# Engineering a minibinder against a Dickeya DUF4376 protein

The starting design is a 73-residue minibinder that rests a strand and a helix against its target, a DUF4376 domain-containing protein from Dickeya.

Target: MSDYQLYYWWNPVLRESTVLDEPRDISNEGYIRVPTDRPHPMTVWDTATESWVVAPDLAPPYIAAQRYQVEQAGVTFSGHAYSTTRESRGLLDGKAICALQNESYTCRWKMANGEFVTLSAPDVLAAHAAIDSYVEACFSHEESLLLLVASGGFTLDMLTQGWPSQAL

Starting design: RYRVRFPDGDTIEAPESDVEIFMEALEAANAEEIDAEEAFALLGSRNNAVLRALVSHSRRDGLDLEVEELDDR

Predicted complex (target, then binder):
């Protein structure tokens, strides 16, 4: 049987938690005892509801970080795995310019899974448009979450919910 | 005894042996000898609440943490 019991403490002035492996009382250091570990750095302990709640001023950086990860997570479009890193999107912009200037343009594009695929001018333009729409949807969702933060409707579970599908 | 401090200022105080197990896995992941998420999954699956807490905070706060030895006066 495990002897590992943890003791969770919260400092409402510093907005910091401490986890102890011993029943040491640290209330003289400005901490209060809480029943559970802090679930995320954007949360604070709310004594009135006896729960961890999102602090509106702490949420925006984590929402932006989540959008940054999701926007660059890649997509599947027309049966191929496209990288959506900012570098890959920049290179694809250059290919889109070539495709606009020459409807017979073709190139070899290295997909996110390492596959090399020949893209026609229409293929380049379709992929570029699909990826742009995906990235715009990522930013639109971030904006929606920030509005919920401002209105008091944002919850921690929403951080990972509602992002655009990568299967385009 | 050690105190592990995370970037958001949160801390975990834990036995030296548990922190050393955690730090060895973290160093192996940083050296690319193992995958970081595989290391976290293995540590978190142990029947050890301290290791689970360390993993949980590292996943949220990243791997830029400080460890200090505590005076056990």
């Amino acid at each position: 049987m495990s002897d590992y019991q943890l003791y969770y403490w919260w400092n409402p002035v510093l907005r910091e938690s401490t986890v102890l492996d011993e029943p040491r009382d640290i209330s003289n250091e400005g901490y209060i005892r809480v029943p559970t570990d802090r679930p995320h750095p954007m949360t604070v302990w709310d004594t009135a509801t006896e729960s961890w709640v999102v602090a509106p001023d702490l949420a925006p950086p984590y929402i932006a970080a989540q959008r940054y990860q999701v926007e660059q997570a890649g997509v599947t479009f027309s049966g191929h795995a496209y990288s959506t890193t900012r570098e890959s999107r920049g290179l694809l912009d250059g290919k889109a310019i070539c495709a606009l200037q020459n409807e017979s343009y073709t190139c070899r594009w290295k997909m996110a899974n390492g596959e090399f695929v020949t893209l026609s001018a229409p293929d380049v333009l379709a992929a570029h448009a699909a990826i742009d729409s995906y990235v715009e949807a990522c930013f639109s969702h971030e904006e929606s979450l920030l509005l919920l933060v401002a209105s008091g409707g944002f919850t921690l579970d929403m951080l990972t919910q509602g992002w655009p599908s990568q299967a385009l | 005894r050690y105190r592990v401090r995370f970037p958001d200022g949160d801390t975990i105080e834990a036995p030296e042996s548990d922190v050393e197990i955690f730090m060895e896995a973290l160093e192996a992941a940083n050296a690319e000898e193992i995958d970081a998420e595989e290391a976290f999954a293995l540590l978190g699956s142990r029947n050890n609440a301290v290791l689970r807490a360390l993993v949980s905070h590292s996943r949220r706060d990243g791997l830029d943490l400080e460890v200090e030895e505590l005076d056990d006066r």

Every structure and effect described here is computed, with nothing measured in the laboratory.

The binder's second strand pairs with a target strand, T11 and E13 making backbone hydrogen bonds along target S17 to V19. Salt bridges flank this pairing: binder D8 and D10 with target R38, binder E13 with target R24, and binder R1 with target D21 and E22. The binder's third helix runs from target Y4 and L6 to the target loop spanning D37 to P41.

## D18W and R60V

Together, D18W and R60V are expected to reduce affinity sharply. In the starting design, binder D18 in the first helix rests against target Y4, while binder R60 in the third hydrogen-bonds to the backbone of target R38 and P39. Valine's side chain cannot make those bonds, and tryptophan needs far more room than aspartate. Either could matter, but the mutant has no reliable pose to inspect.

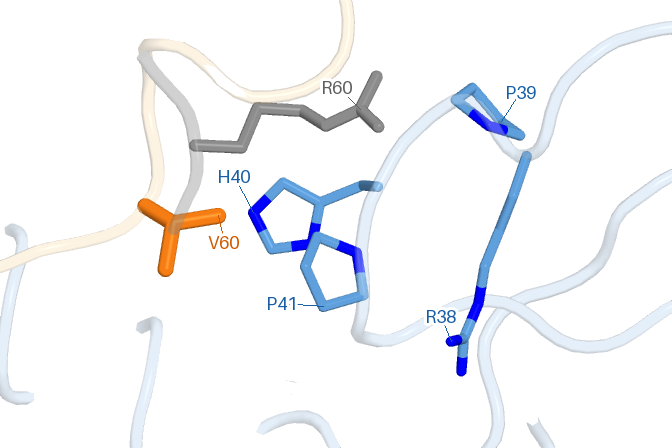
Binder R60V beside target R38 to P41, with the old side chain gray, the new one orange and target residues blue. Here and below, any dashes link polar atoms that lie close in one sampled model; the text follows the consensus of the predictions, so the two can differ.

## E13V and H57R

A mutant carrying E13V and H57R is predicted to reduce affinity. Valine preserves the strand pairing and the contact with target L20, but gives up the salt bridge to target R24. On the third helix, arginine trades histidine's hydrogen bond and packing with target D37 for a salt bridge. Binder R5 also gains a bridge to target E16, while contacts with target R38 and P39 are lost. The new charge pairs apparently do not repay the losses.

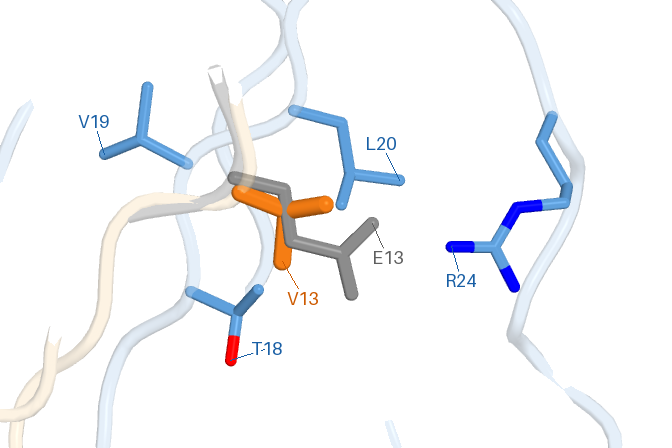
Binder E13V with target T18, V19, L20 and R24.

## E13I and R60W

A large reduction in affinity is expected from E13I with R60W. No dependable complex emerges, so any explanation rests on the old contacts. Both replacements put hydrophobic groups where charged ones made polar links, to target R24 and to the backbone of the target loop.

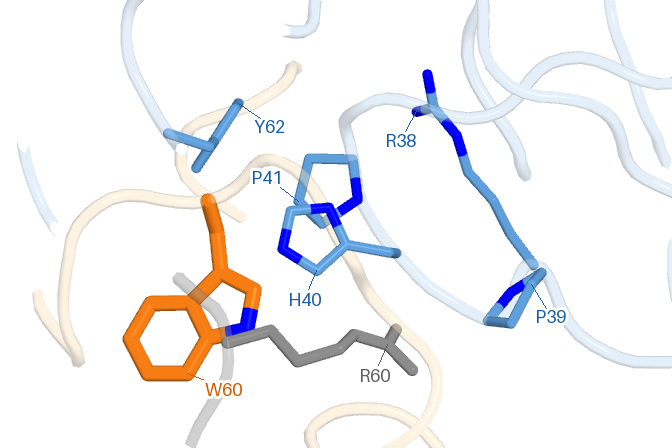
Binder R60W, overlaid on the earlier pose, near target R38 to P41 and Y62.

## A14M, I21K and H57N

The combination of A14M, I21K and H57N is expected to reduce affinity greatly. Binder A14 only grazes target D21, and binder I21, in the first helix, has no steady target partner, whereas H57 holds target D37. The mutant cannot be placed with confidence. A weaker hold on the target loop or a binder fold disturbed by lysine could be responsible.

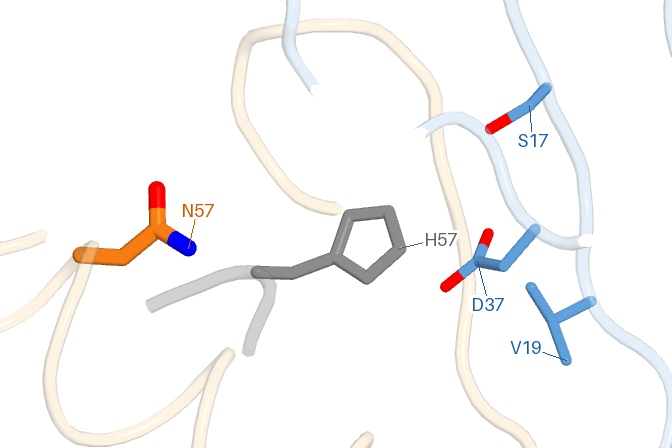
Binder H57N, overlaid on the earlier pose, with target S17, V19 and D37.

## G9A and E13Q

Predicted affinity falls steeply with G9A and E13Q. Both sit on the pairing strand, where G9 lightly brushes target E16 and S17. Glutamine lacks the charge that attracts target R24, and alanine restricts backbone shapes open to glycine. Even these modest changes might upset the strand, though the mutant's placement is too uncertain to tell.

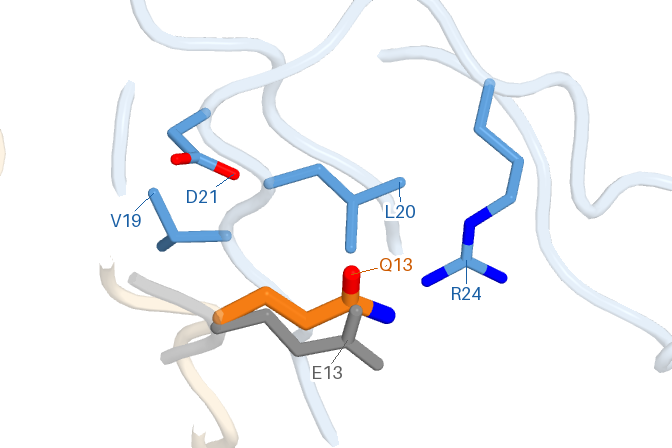
Binder E13Q, overlaid on the earlier pose, with target V19, L20, D21 and R24.

## D8L, A49P and R60E

The replacements D8L, A49P and R60E are expected to enhance affinity. In the binder loop, leucine loses the salt bridge to target R38 but still leans on target P41. Proline keeps alanine's contacts with target Y4 and L6, and may stiffen the start of the helix, where its ring is often well tolerated. Glutamate exchanges arginine's bonds to the target backbone for a hydrogen bond to target H40. The credit cannot be divided, and all three pass into the current lead.

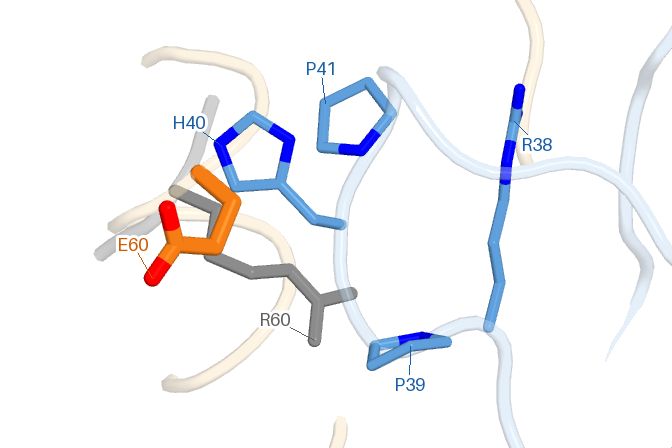
Binder R60E beside target R38, P39, H40 and P41.

## T11I, E13M and E60V

Relative to the current lead, T11I, E13M and E60V are predicted to reduce affinity. The strands stay paired, and the new side chains lie against target T18, L20, H40 and P41. Gone are the hydrogen bonds to target T18 and H40 and the salt bridge to target R24. Hydrophobic contact seems a poor substitute for at least some of these polar links.

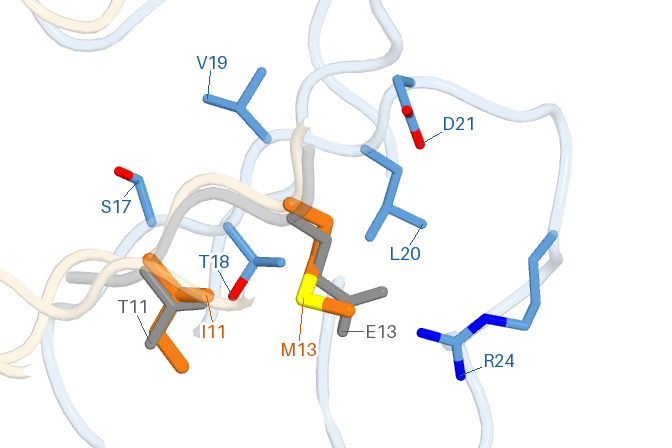
Binder T11I and E13M along target S17 to D21 and R24.

## G9D and H57N

Pairing G9D with H57N is expected to reduce affinity severely. No trustworthy pose results. In the lead's arrangement, aspartate would bring negative charge near target E16 while removing glycine's flexibility, and asparagine would take away the ring that rests on target D37.

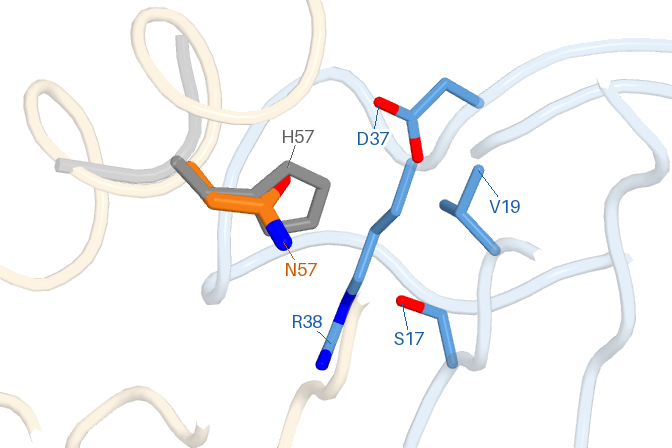
Binder H57N, overlaid on the earlier pose, near target S17, V19, D37 and R38.

## R1K and L8G

Enhanced affinity is predicted for R1K with L8G. Lysine retains the salt bridges to target D21 and E22, although it approaches the like-charged target R24. Glycine lets go of target P41, and binder E60 loses its contacts with target H40 and P41. These contacts do not explain the gain; perhaps glycine eases the turn into the pairing strand. Both replacements join the current lead.

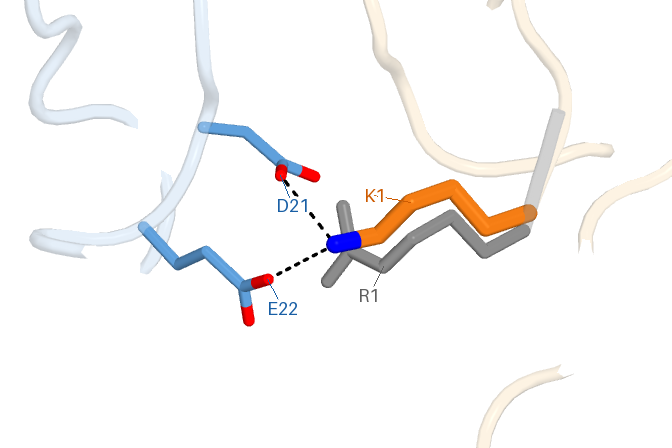
Binder R1K with target D21 and E22.

## P49A and D61A

With P49A and D61A, affinity is expected to stay about the same. Binder A49 keeps contact with target L6 but loses target Y4. Binder position 61 barely reaches the target before or after, and E60 regains contact with target H40. The changes may be minor or may cancel, and neither is kept.

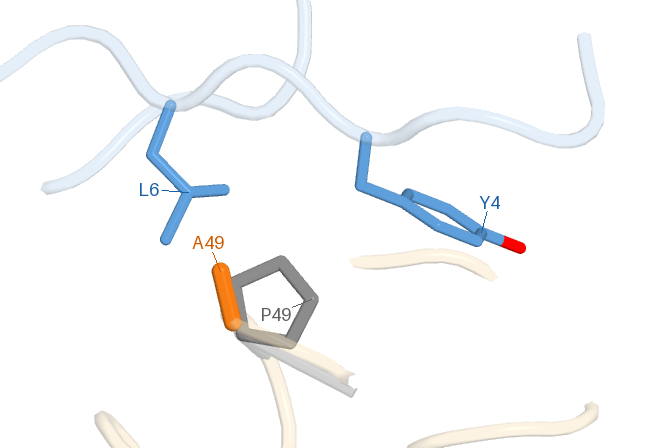
Binder P49A against target Y4 and L6.

## K1W and G8T

K1W and G8T together are expected to reduce affinity. Tryptophan touches and hydrogen-bonds to target D21, but sacrifices the salt bridges to that residue and target E22. Threonine restores contact with target P41. The acidic target loop probably prefers a positive partner, though losing glycine could also contribute.

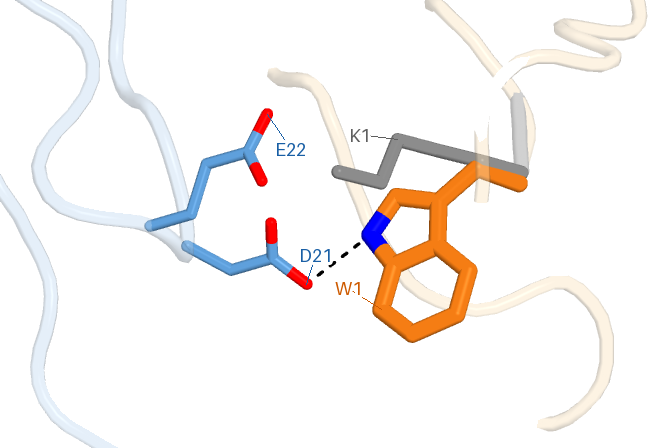
Binder K1W with target D21 and E22.

## D10Q, V50L and E60Q

Introducing D10Q, V50L and E60Q reduces predicted affinity. Binder D10 hydrogen-bonds to both the backbone and side chain of target S17 and forms a salt bridge with target R38; glutamine merely rests against target R38 and P41. The pose shifts, giving binder G8 and G9 new backbone hydrogen bonds but loosening H57 from target D37. Binder positions 50 and 60 make little contact before or after, so the lost aspartate is a plausible, though unproven, cause.

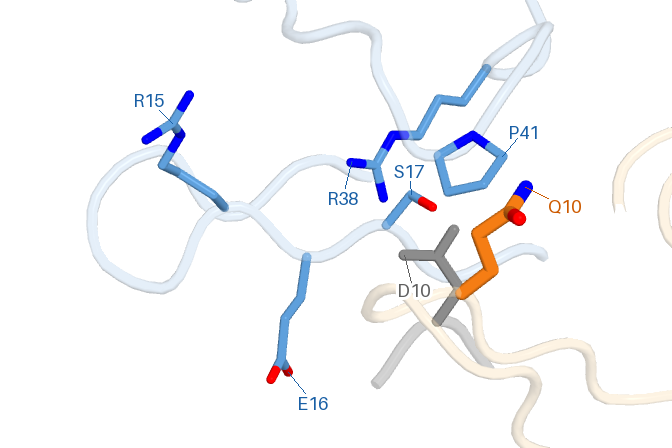
Binder D10Q among target R15, E16, S17, R38 and P41.

## N48S and H57N

The mutant with N48S and H57N is expected to reduce affinity. In the loop before the third helix, serine scarcely reaches target Y4, against which N48 rested. Binder N57 still hydrogen-bonds to target D37 but no longer packs against it. Both smaller side chains appear to leave a looser fit.

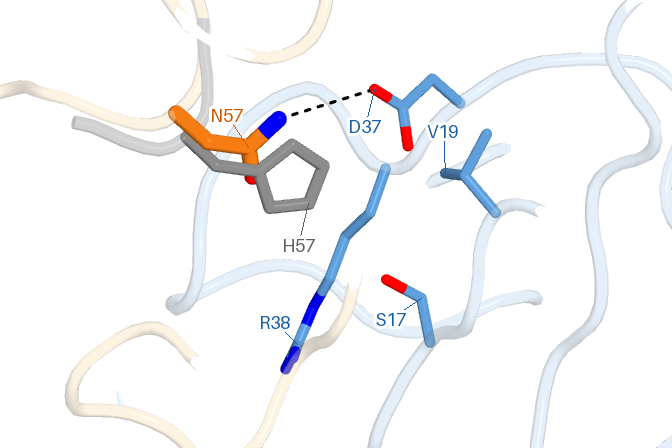
Binder H57N near target S17, V19, D37 and R38.

## D10S, E13D and H57F

A major loss of affinity is predicted for D10S, E13D and H57F. Serine removes the charge facing target R38, aspartate shortens the reach toward target R24, and phenylalanine's ring cannot donate histidine's hydrogen bond to target D37. Without a credible pose, these remain possible causes.

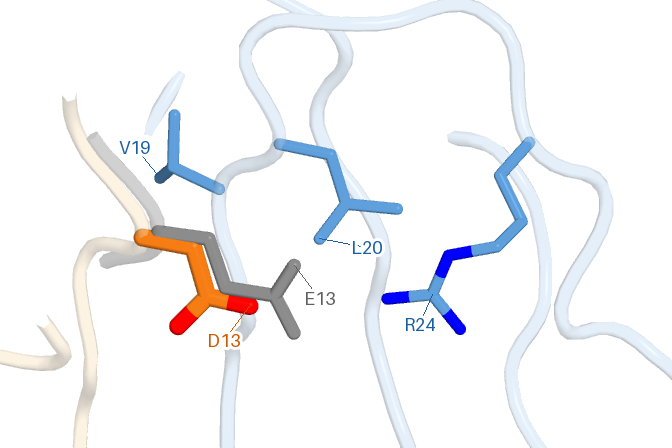
Binder E13D with target V19, L20 and R24.

## A53V and D61S

A53V combined with D61S is expected to enhance affinity. On the third helix, A53 only skims target L6 and D37, whereas the larger valine settles against target D37, plausibly filling a gap. Serine makes little contact itself, but neighboring binder E60 returns to target H40 and P41. Either replacement could be responsible, and both enter the current lead.

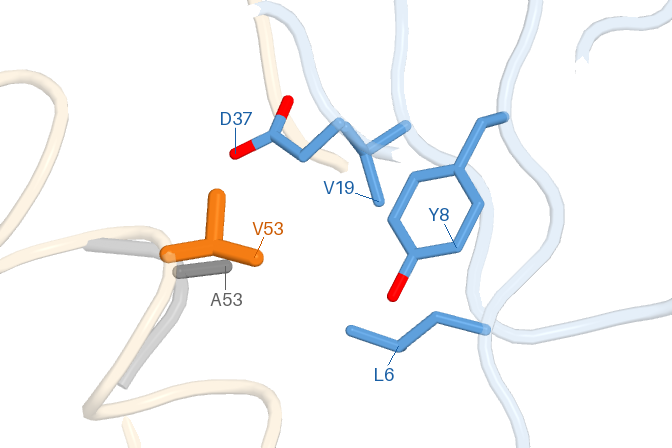
Binder A53V among target L6, Y8, V19 and D37.

## T11V and H57N

Reduced affinity is expected from T11V with H57N. Valine resembles threonine in shape and preserves the backbone pairing, but touches target T18 without a hydroxyl to bond to it. Asparagine here hardly meets target D37. The loss probably reflects one or both missing hydrogen bonds, along with histidine's packing.

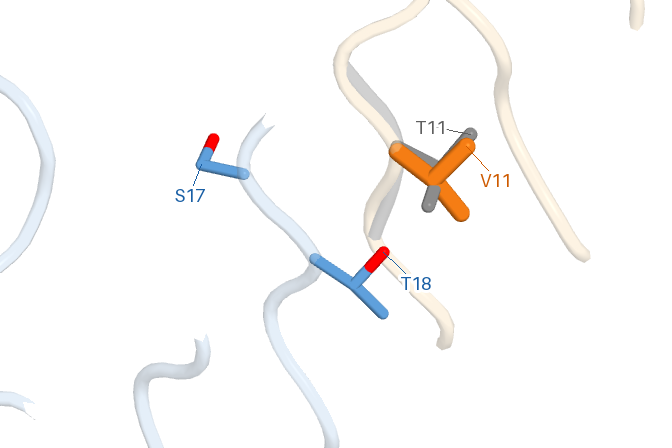
Binder T11V beside target S17 and T18.

## V50L and H57N

The pair V50L and H57N is predicted to reduce affinity. Leucine reaches target L6 as well as valine's partner, target Y4. Asparagine keeps a hydrogen bond to target D37, but neither it nor binder V53 now packs there. Extra contact at the start of the helix does not appear to compensate.

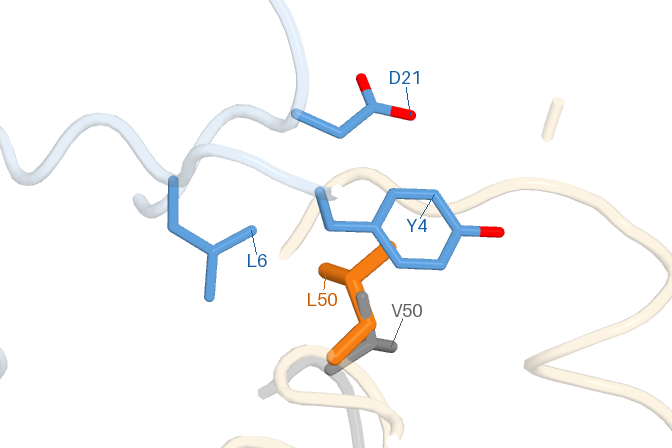
Binder V50L near target Y4, L6 and D21.

## What this target wants from a binder

The best design is the lead formed by adding A53V and D61S. It differs from the start by R1K, D8G, A49P, A53V, R60E and D61S. Its interface is confidently predicted, and its expected affinity is far higher than the starting design's.

Final design: KYRVRFPGGDTIEAPESDVEIFMEALEAANAEEIDAEEAFALLGSRNNPVLRVLVSHSRESGLDLEVEELDDR

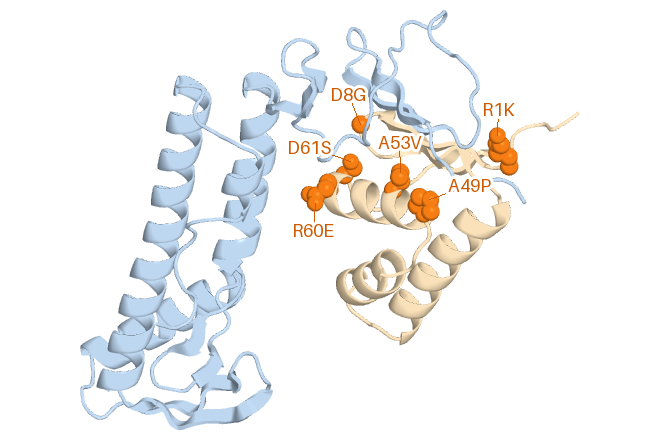
The final complex, with the target pale blue, the binder pale orange and side chains that differ from the start as orange spheres.

Because every mutant combines replacements, preferences at single positions are inferences. The predictions favor a paired strand with specific polar side chains: binder D10 for target S17 and R38, binder T11 for target T18, and binder E13 for target R24. Hydrophobic binder I12 covers target V19, and a positive residue at binder position 1 complements target D21 and E22. Glycines at binder positions 8 and 9 appear to suit the entry to this strand.

Along the helix, the predictions favor a close fit. Binder N48, P49 and V50 gather around target Y4, with D18 contributing from the first helix, though alanine at 49 may serve as well. Binder V53 and H57 press on target D37, histidine supplying both packing and a hydrogen bond, and binder E60 meets target H40 and P41.

The changes to avoid are stripping polar groups from the strand, removing the positive charge at binder position 1 and replacing the histidine. Every mutant that alters binder G9, D10, T11, E13 or H57, even conservatively, is expected to reduce affinity.